Substitutions in a nanobody designed against a bacterial PqqD family protein

The target is a bacterial PqqD family protein, possibly a single domain of it. Its site combines helical residues, including T37 and much of the stretch from K70 to K81, with loop residues N35 and Y63 through D67.

Target sequence: MKFKSSFELRDVCGEHVLLATGIENINFSSLINLNETAADIYKNFVEKEFELSDVVDFVEKNYEGADHAKIVEDITALFEKFRESGVVES

Starting nanobody: QVQLVESGGGLVQSGDSLRLSCTASGRSPILGYMGWYRQAPGKRRELVADIKYDGSANYADSVKGRFTISRDNTKDTVYLQMNSLKPEDTAVYYCNAEGLLLGDDYWGKGTQVTVSS

Structure prediction before any mutation:
Amino acid sequence: MKFKSSFELRDVCGEHVLLATGIENINFSSLINLNETAADIYKNFVEKEFELSDVVDFVEKNYEGADHAKIVEDITALFEKFRESGVVES
Amino acid sequence: QVQLVESGGGLVQSGDSLRLSCTASGRSPILGYMGWYRQAPGKRRELVADIKYDGSANYADSVKGRFTISRDNTKDTVYLQMNSLKPEDTAVYYCNAEGLLLGDDYWGKGTQVTVSS
Repeated sequence: MKFKSSFELRDVCGEHVLLATGIENINFSSLINLNETAADIYKNFVEKEFELSDVVDFVEKNYEGADHAKIVEDITALFEKFRESGVVES
Repeated sequence: QVQLVESGGGLVQSGDSLRLSCTASGRSPILGYMGWYRQAPGKRRELVADIKYDGSANYADSVKGRFTISRDNTKDTVYLQMNSLKPEDTAVYYCNAEGLLLGDDYWGKGTQVTVSS
């Protein structure tokens, strides 16, 4: 899977915001708030083709001792929200 | 759903110590920030201390040097060790946590701490 190139991540007053850009947003703007961890995931994968397992590996490397089943569940929920918001191709 | 359950509150005398515990029960996400707020009668709720997943802690000036926050990530539990308690520490203490990835916010129902002079 890939993140769509029609979004940009910006820092606004300490908040991480995904903004829809380009022709897809001609009639209105879309805005998605990310917390620090979700923003780090986006930054690491935004120009790559990846699988959910690659995201799981990234999180496990940075958060030692976290339960694998919880990591998988939380990442699944995050990417479900990304798909609902049109942020990912698939 | 996730519930934050506090314990360890009570009535103590000035100079005493108490240890609060808060555990996430049910099927919780991975918790990023965990912490403690307090609210005394007639006052706004204020941050007491918080702690990141990596153990980095932050304290309100009024409790620095007397209170210690810690966490056990394997138990989804945060602790507040309260030493040298004063009557001004009397409040309801609330546990707070944030989901690591989704940023969802959780609050406990609170536990009463009363410090008599």

Numbering runs sequentially along each chain rather than following an antibody scheme, and every substitution is in the nanobody. All structures and outcomes here come from comparing computed models, not from measurements.

At the start, the nanobody's CDR1 meets target K70, I71, E73 and D74, while framework D76 forms a salt bridge with that same K70. CDR2 lies against the target's Y63 loop. In CDR3, L100, L101 and L102 reach from target N35 to K81.

Trial 1 makes S28T in CDR1 and Y53F in CDR2, and it ranks better. T28 hydrogen-bonds to target K70 through its backbone. F53 gives up the tyrosine's hydrogen bonds to the backbone of target E64 and A66, but rests against Y63 and now A66, which the nanobody's I30 also reaches. Added nonpolar contact may help, though neither substitution is isolated. This becomes the working design.

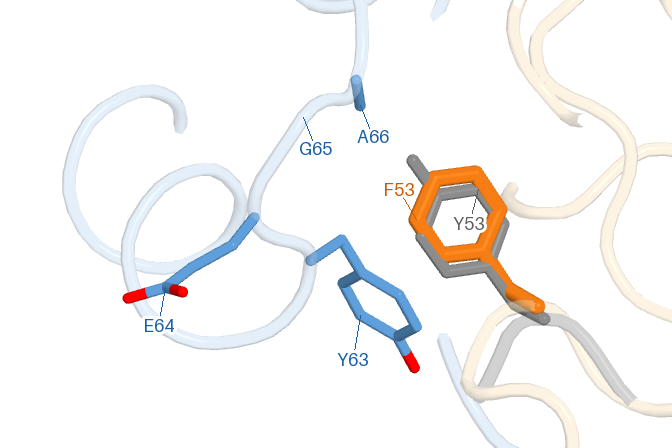
Y53F beside target Y63, E64, G65 and A66, with the old side chain gray, the new one orange and target residues blue. Here and below, any dashes link polar atoms that lie close in one sampled model; some don't hold up in repeat predictions, and the text doesn't count them.

Trial 2, P29G with I30F in CDR1, comes out far behind in the prediction. No reliable complex emerges. I30 had fitted against target A66 and K70, so a ring may be too bulky there, and trading proline for glycine may loosen the loop.

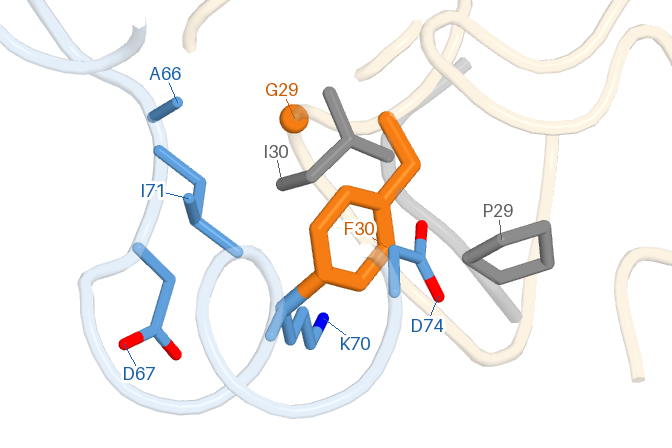
I30F and P29G with target A66, K70, I71 and D74.

Trial 3 pairs L102K with G103P in CDR3 and is predicted to diminish binding sharply. Where leucine covered target A77 and L78, lysine only grazes N35 and T37. The nanobody's L100 and I30 also lose packing. A charge probably suits that nonpolar patch poorly, and proline may distort the loop.

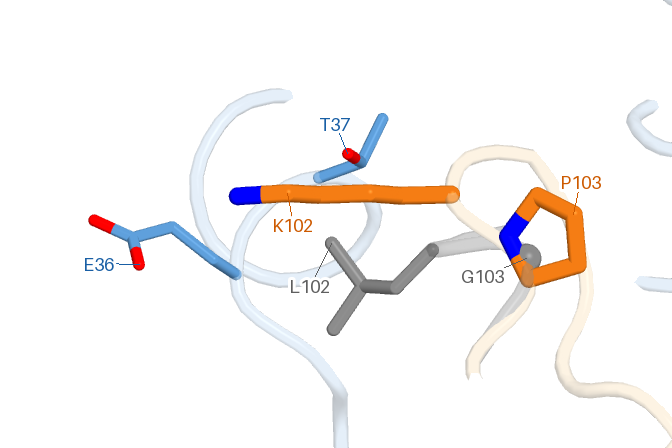
L102K and G103P near target E36 and T37, with the old binder laid onto the new pose.

Trial 4 introduces I30V and L101I, which are computed to be favorable. V30 exchanges target A66 for I71, keeping its contact with K70 and its backbone hydrogen bond to D74. I101 leaves target T37 and adds I71 and L78 to D74 and I75. Both branched side chains now meet the helix's hydrophobic face, a plausible source of the gain. Both join the working design.

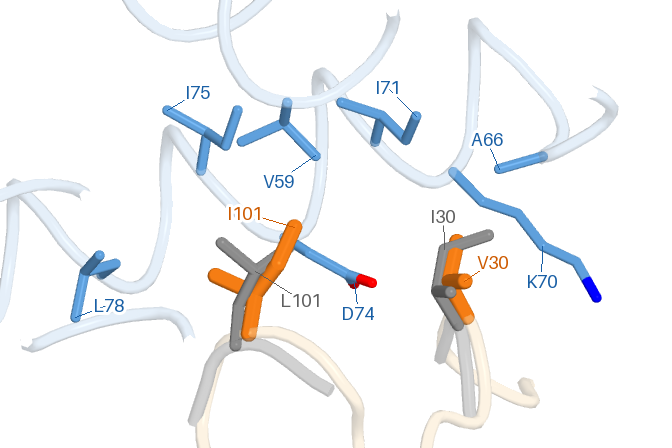
L101I and I30V among target K70, I71, D74, I75 and L78.

Trial 5 changes CDR3 with L100H and L102F, and ranks far worse. The model cannot place the nanobody dependably. L100 had lain against target T37 and Y63, with backbone hydrogen bonds to N35 and T37, and a polar ring may fit there badly. F102 could equally be responsible.

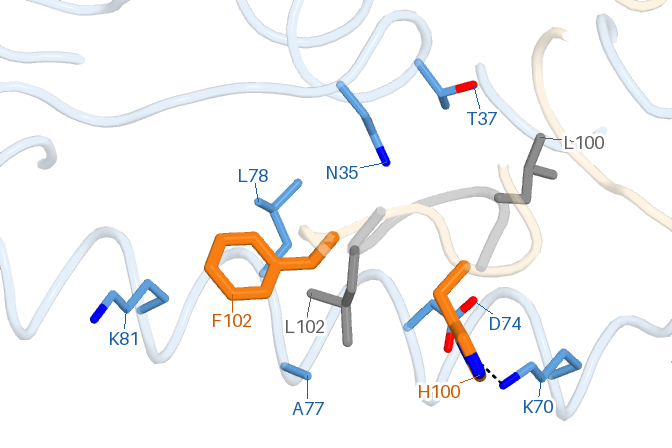
L102F and L100H with target N35, T37, A77 and L78.

In trial 6, L100N and G103S are computed to be strongly unfavorable. The binding mode is again uncertain. Asparagine is near leucine's size but polar, which may weaken packing on target T37 and Y63, while serine restricts a flexible backbone position.

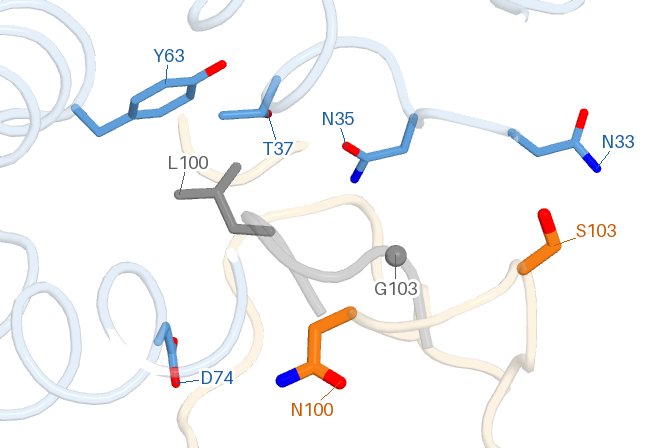
L100N and G103S near target N35, T37 and Y63, with the variant laid onto the earlier pose.

Trial 7 combines R27W in CDR1 with the reversion F53Y, and comes out behind in the prediction. Tryptophan touches target E73 but cannot replace arginine's salt bridge, and the nanobody's V30 loses its hydrogen bond to target D74. Y53 regains its bonds to the target's E64 and A66 backbone, yet these do not rescue the pair.

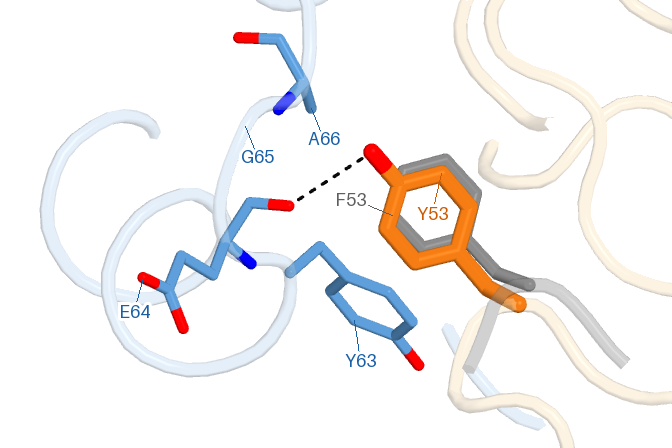
F53Y beside target Y63, E64, G65 and A66.

With V30N and L100S, trial 8 ranks much worse. No trustworthy arrangement is found. Both substitutions put polar groups where hydrophobic ones sat, against target I71 and Y63 respectively, which probably undermines both loops.

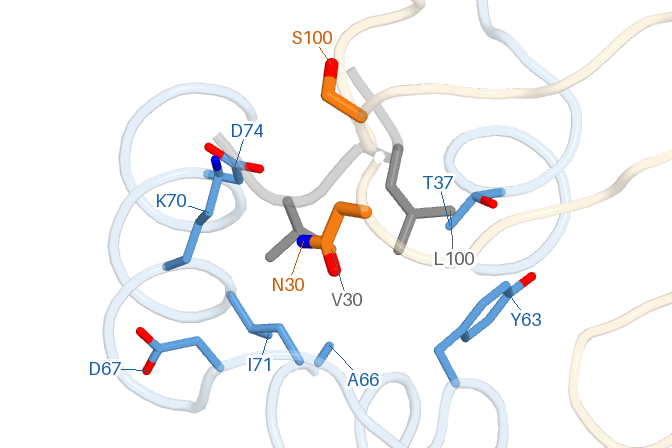
V30N and L100S with target T37, Y63, K70 and I71.

Trial 9, P29H in CDR1 with E98L in CDR3, is predicted to diminish binding greatly. H29 gains a hydrogen bond to target D74, while L98 loses glutamate's faint contact with N35. The nanobody's T28 no longer bonds to target K70, and the backbone bond to target N35 passes from G99 to I101. The new histidine contact may come at the cost of shifting both loops.

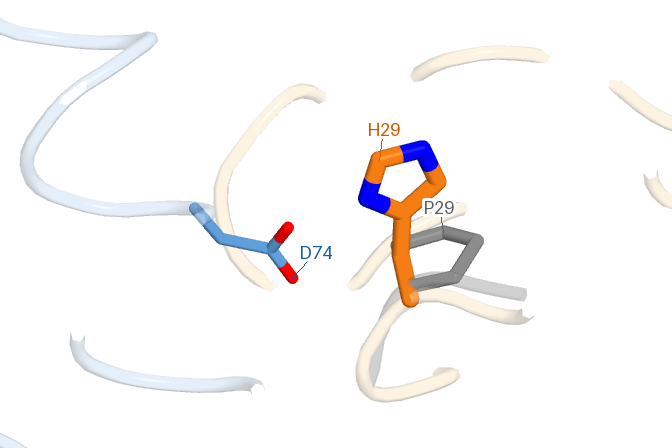
P29H beside target D74.

Trial 10 makes F53D and L100F, and ranks worse. F100 preserves leucine's contacts, whereas D53 hardly reaches target Y63 and leaves A66. That points to the missing CDR2 ring as the likelier cause.

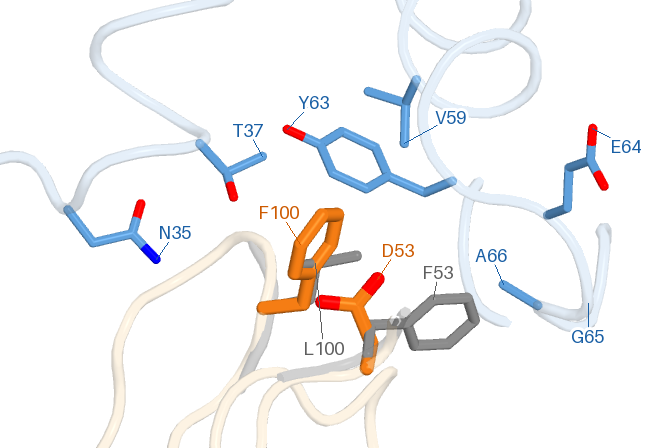
L100F and F53D with target N35, T37, Y63 and A66.

For trial 11, I101Y with G103S, the prediction falls far behind. The nanobody shifts, and Y101 lies against target A77 instead of I71, D74, I75 and L78. L100 loses its backbone bonds, and a new salt bridge from nanobody K52 to target D40 does not compensate. Tyrosine may be too large for isoleucine's place.

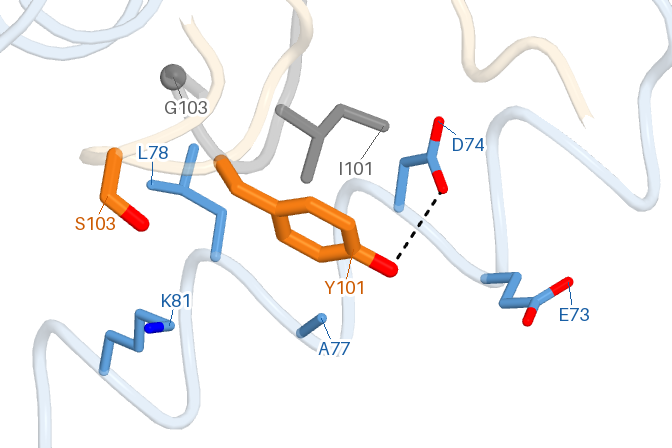
I101Y and G103S near target D74, A77 and L78, with the old binder laid onto the new pose.

Trial 12 brings E98Y and L100I, computed to be very unfavorable. Y98 only skims target N35, as glutamate did. I100 still meets target Y63 but loses packing on T37 and the bond to N35, and nanobody T28 and G99 lose their backbone bonds too. Branching next to the backbone may be awkward at position 100.

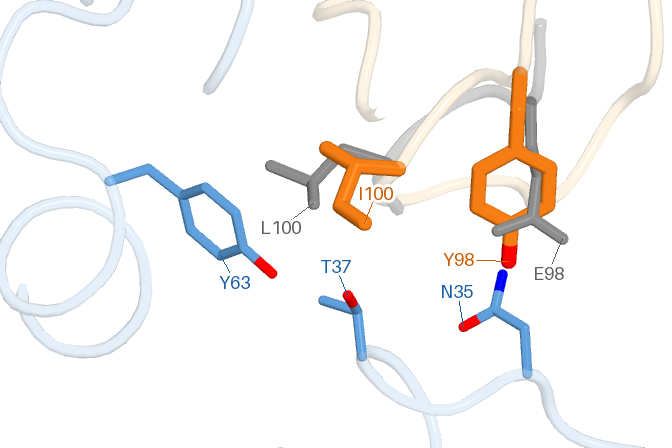
L100I and E98Y with target N35, T37 and Y63.

Trial 13 tests F53L with L102G and ranks far worse. L53 leaves target Y63 and merely brushes the adjoining loop. G102 makes a backbone bond to target N35 but has no side chain to cover A77 and L78. Losing packing at both ends of the site likely explains the drop.

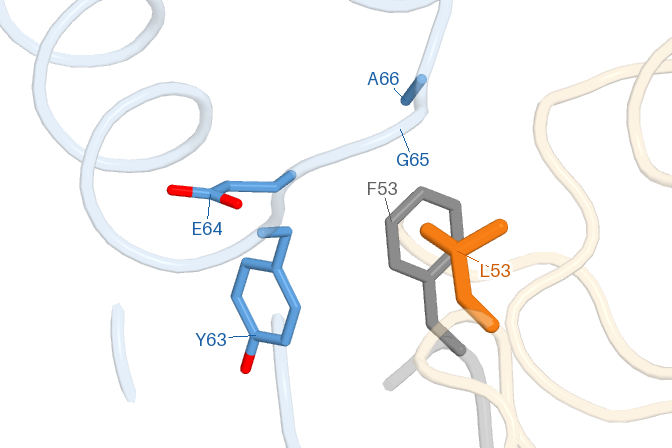
F53L beside target Y63, E64, G65 and A66.

In trial 14, E98Y and L102I are predicted to diminish binding. I102 retains target A77 and L78 and adds D74, while Y98 makes no lasting contact. The bond to target N35 again moves from nanobody G99 to I101, as with E98L, suggesting that E98 helps shape CDR3.

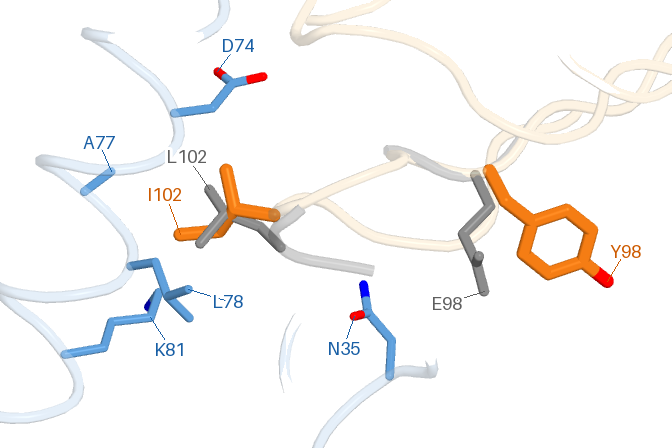
L102I and E98Y with target N35, D74, A77 and L78.

Trial 15, Y33L in CDR1 and D54G in CDR2, ranks about level. Neither position holds a steady contact before or after. Nanobody T28 gains a hydrogen bond to target K70 without clear benefit, and the working design stays unchanged.

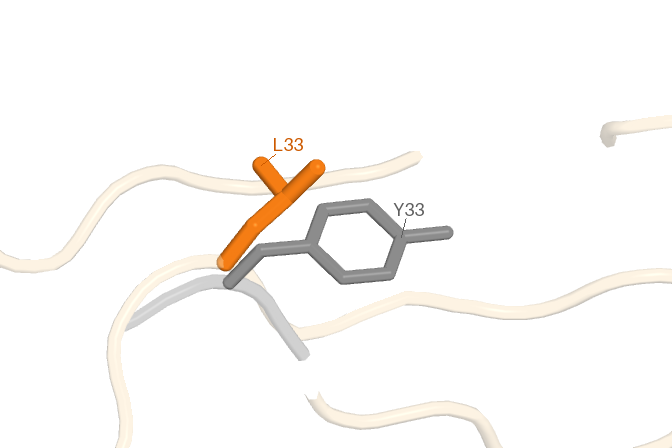
Y33L, with no target residue close enough to be drawn.

Trial 16 makes R27Y and I101Q and comes out far behind in the prediction. The placement becomes unreliable. Tyrosine cannot form the salt bridge to target E73, and glutamine is presumably a poor partner for hydrophobic I71, I75 and L78.

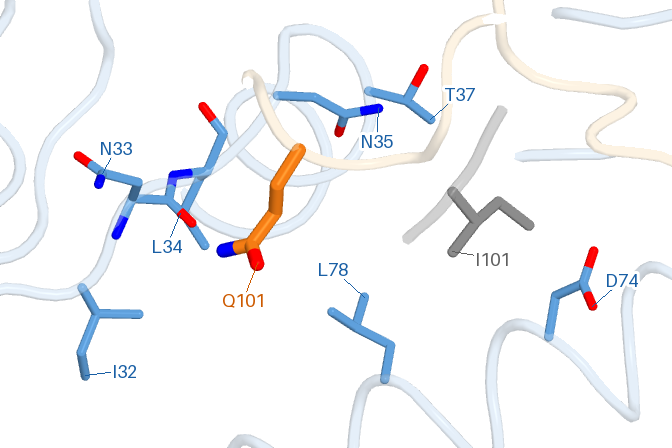
I101Q near target T37, D74 and L78, with the variant laid onto the earlier pose.

Trial 17's L100T and L102F are computed to be highly unfavorable. The nanobody docks differently, with T100 against target D74 and F102 over at Y63, G65 and A66. The two leucines may help set the orientation of CDR3.

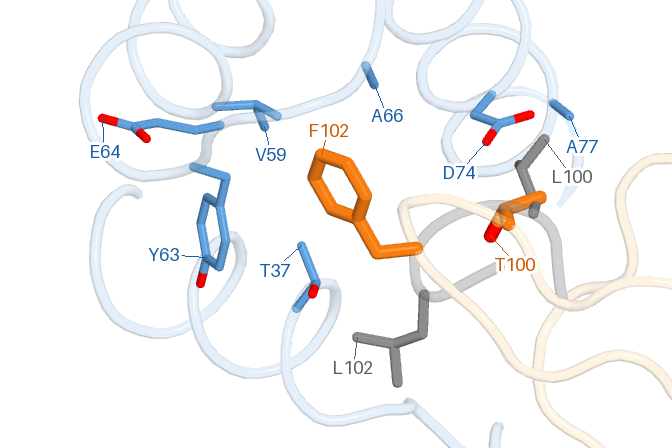
L102F and L100T with target T37, Y63, A66 and D74, the old binder laid onto the new pose.

Trial 18 pairs V30Y with E98Y and ranks much worse. Y30 keeps target I71 and the bond to D74 but trades K70 for A66. Y98 hydrogen-bonds to target N35, while nanobody L100 loses packing on T37. Extra bulk may displace the loops, though the contacts do not settle the cause.

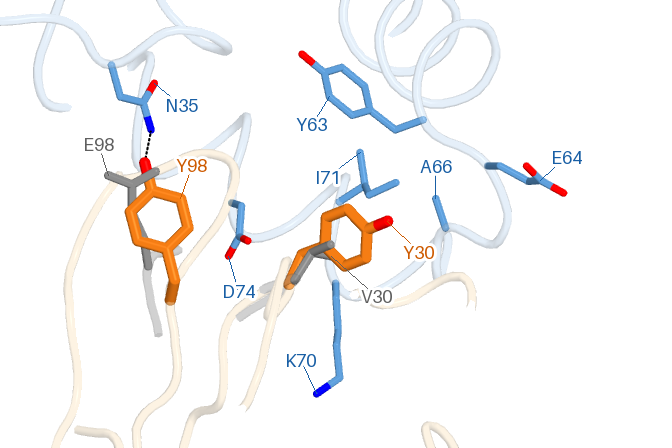
V30Y and E98Y with target N35, A66, K70, I71 and D74.

The best design overall comes from trial 4, carrying S28T, I30V, Y53F and L101I. It ranks far better than the start, with a confidently predicted interface.

Final nanobody: QVQLVESGGGLVQSGDSLRLSCTASGRTPVLGYMGWYRQAPGKRRELVADIKFDGSANYADSVKGRFTISRDNTKDTVYLQMNSLKPEDTAVYYCNAEGLILGDDYWGKGTQVTVSS

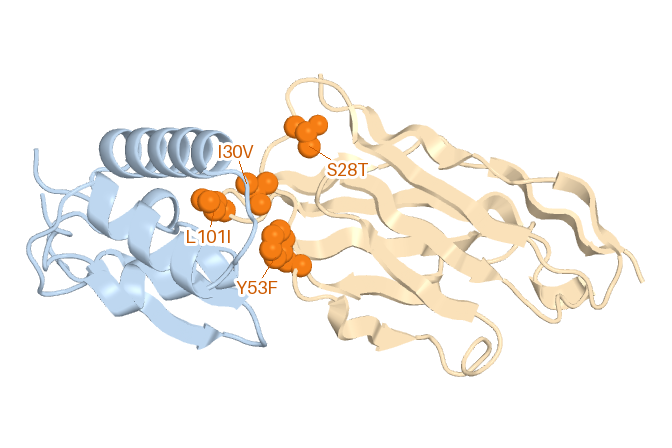
The final complex, with the target pale blue, the binder pale orange and side chains that differ from the start as orange spheres.

For this target, the predictions favor compact aliphatic side chains along the helix: nanobody V30 against target K70 and I71, I101 against I71, I75 and L78, and L102 over A77 and L78. They also favor L100 against target T37 and Y63, and an aromatic ring at nanobody position 53 against Y63 and A66. Around this core, nanobody R27 and D76 pair with target E73 and K70, and backbone hydrogen bonds from nanobody T28, V30, G99 and L100 hold target K70, D74, N35 and T37.

The predictions argue against polar or charged replacements in the hydrophobic core, rings at nanobody positions 30, 101 and 102, and removing R27. P29, E98 and G103 also look worth keeping despite their faint contacts, perhaps for loop shape. Since substitutions always come in pairs, each single-position preference remains an inference.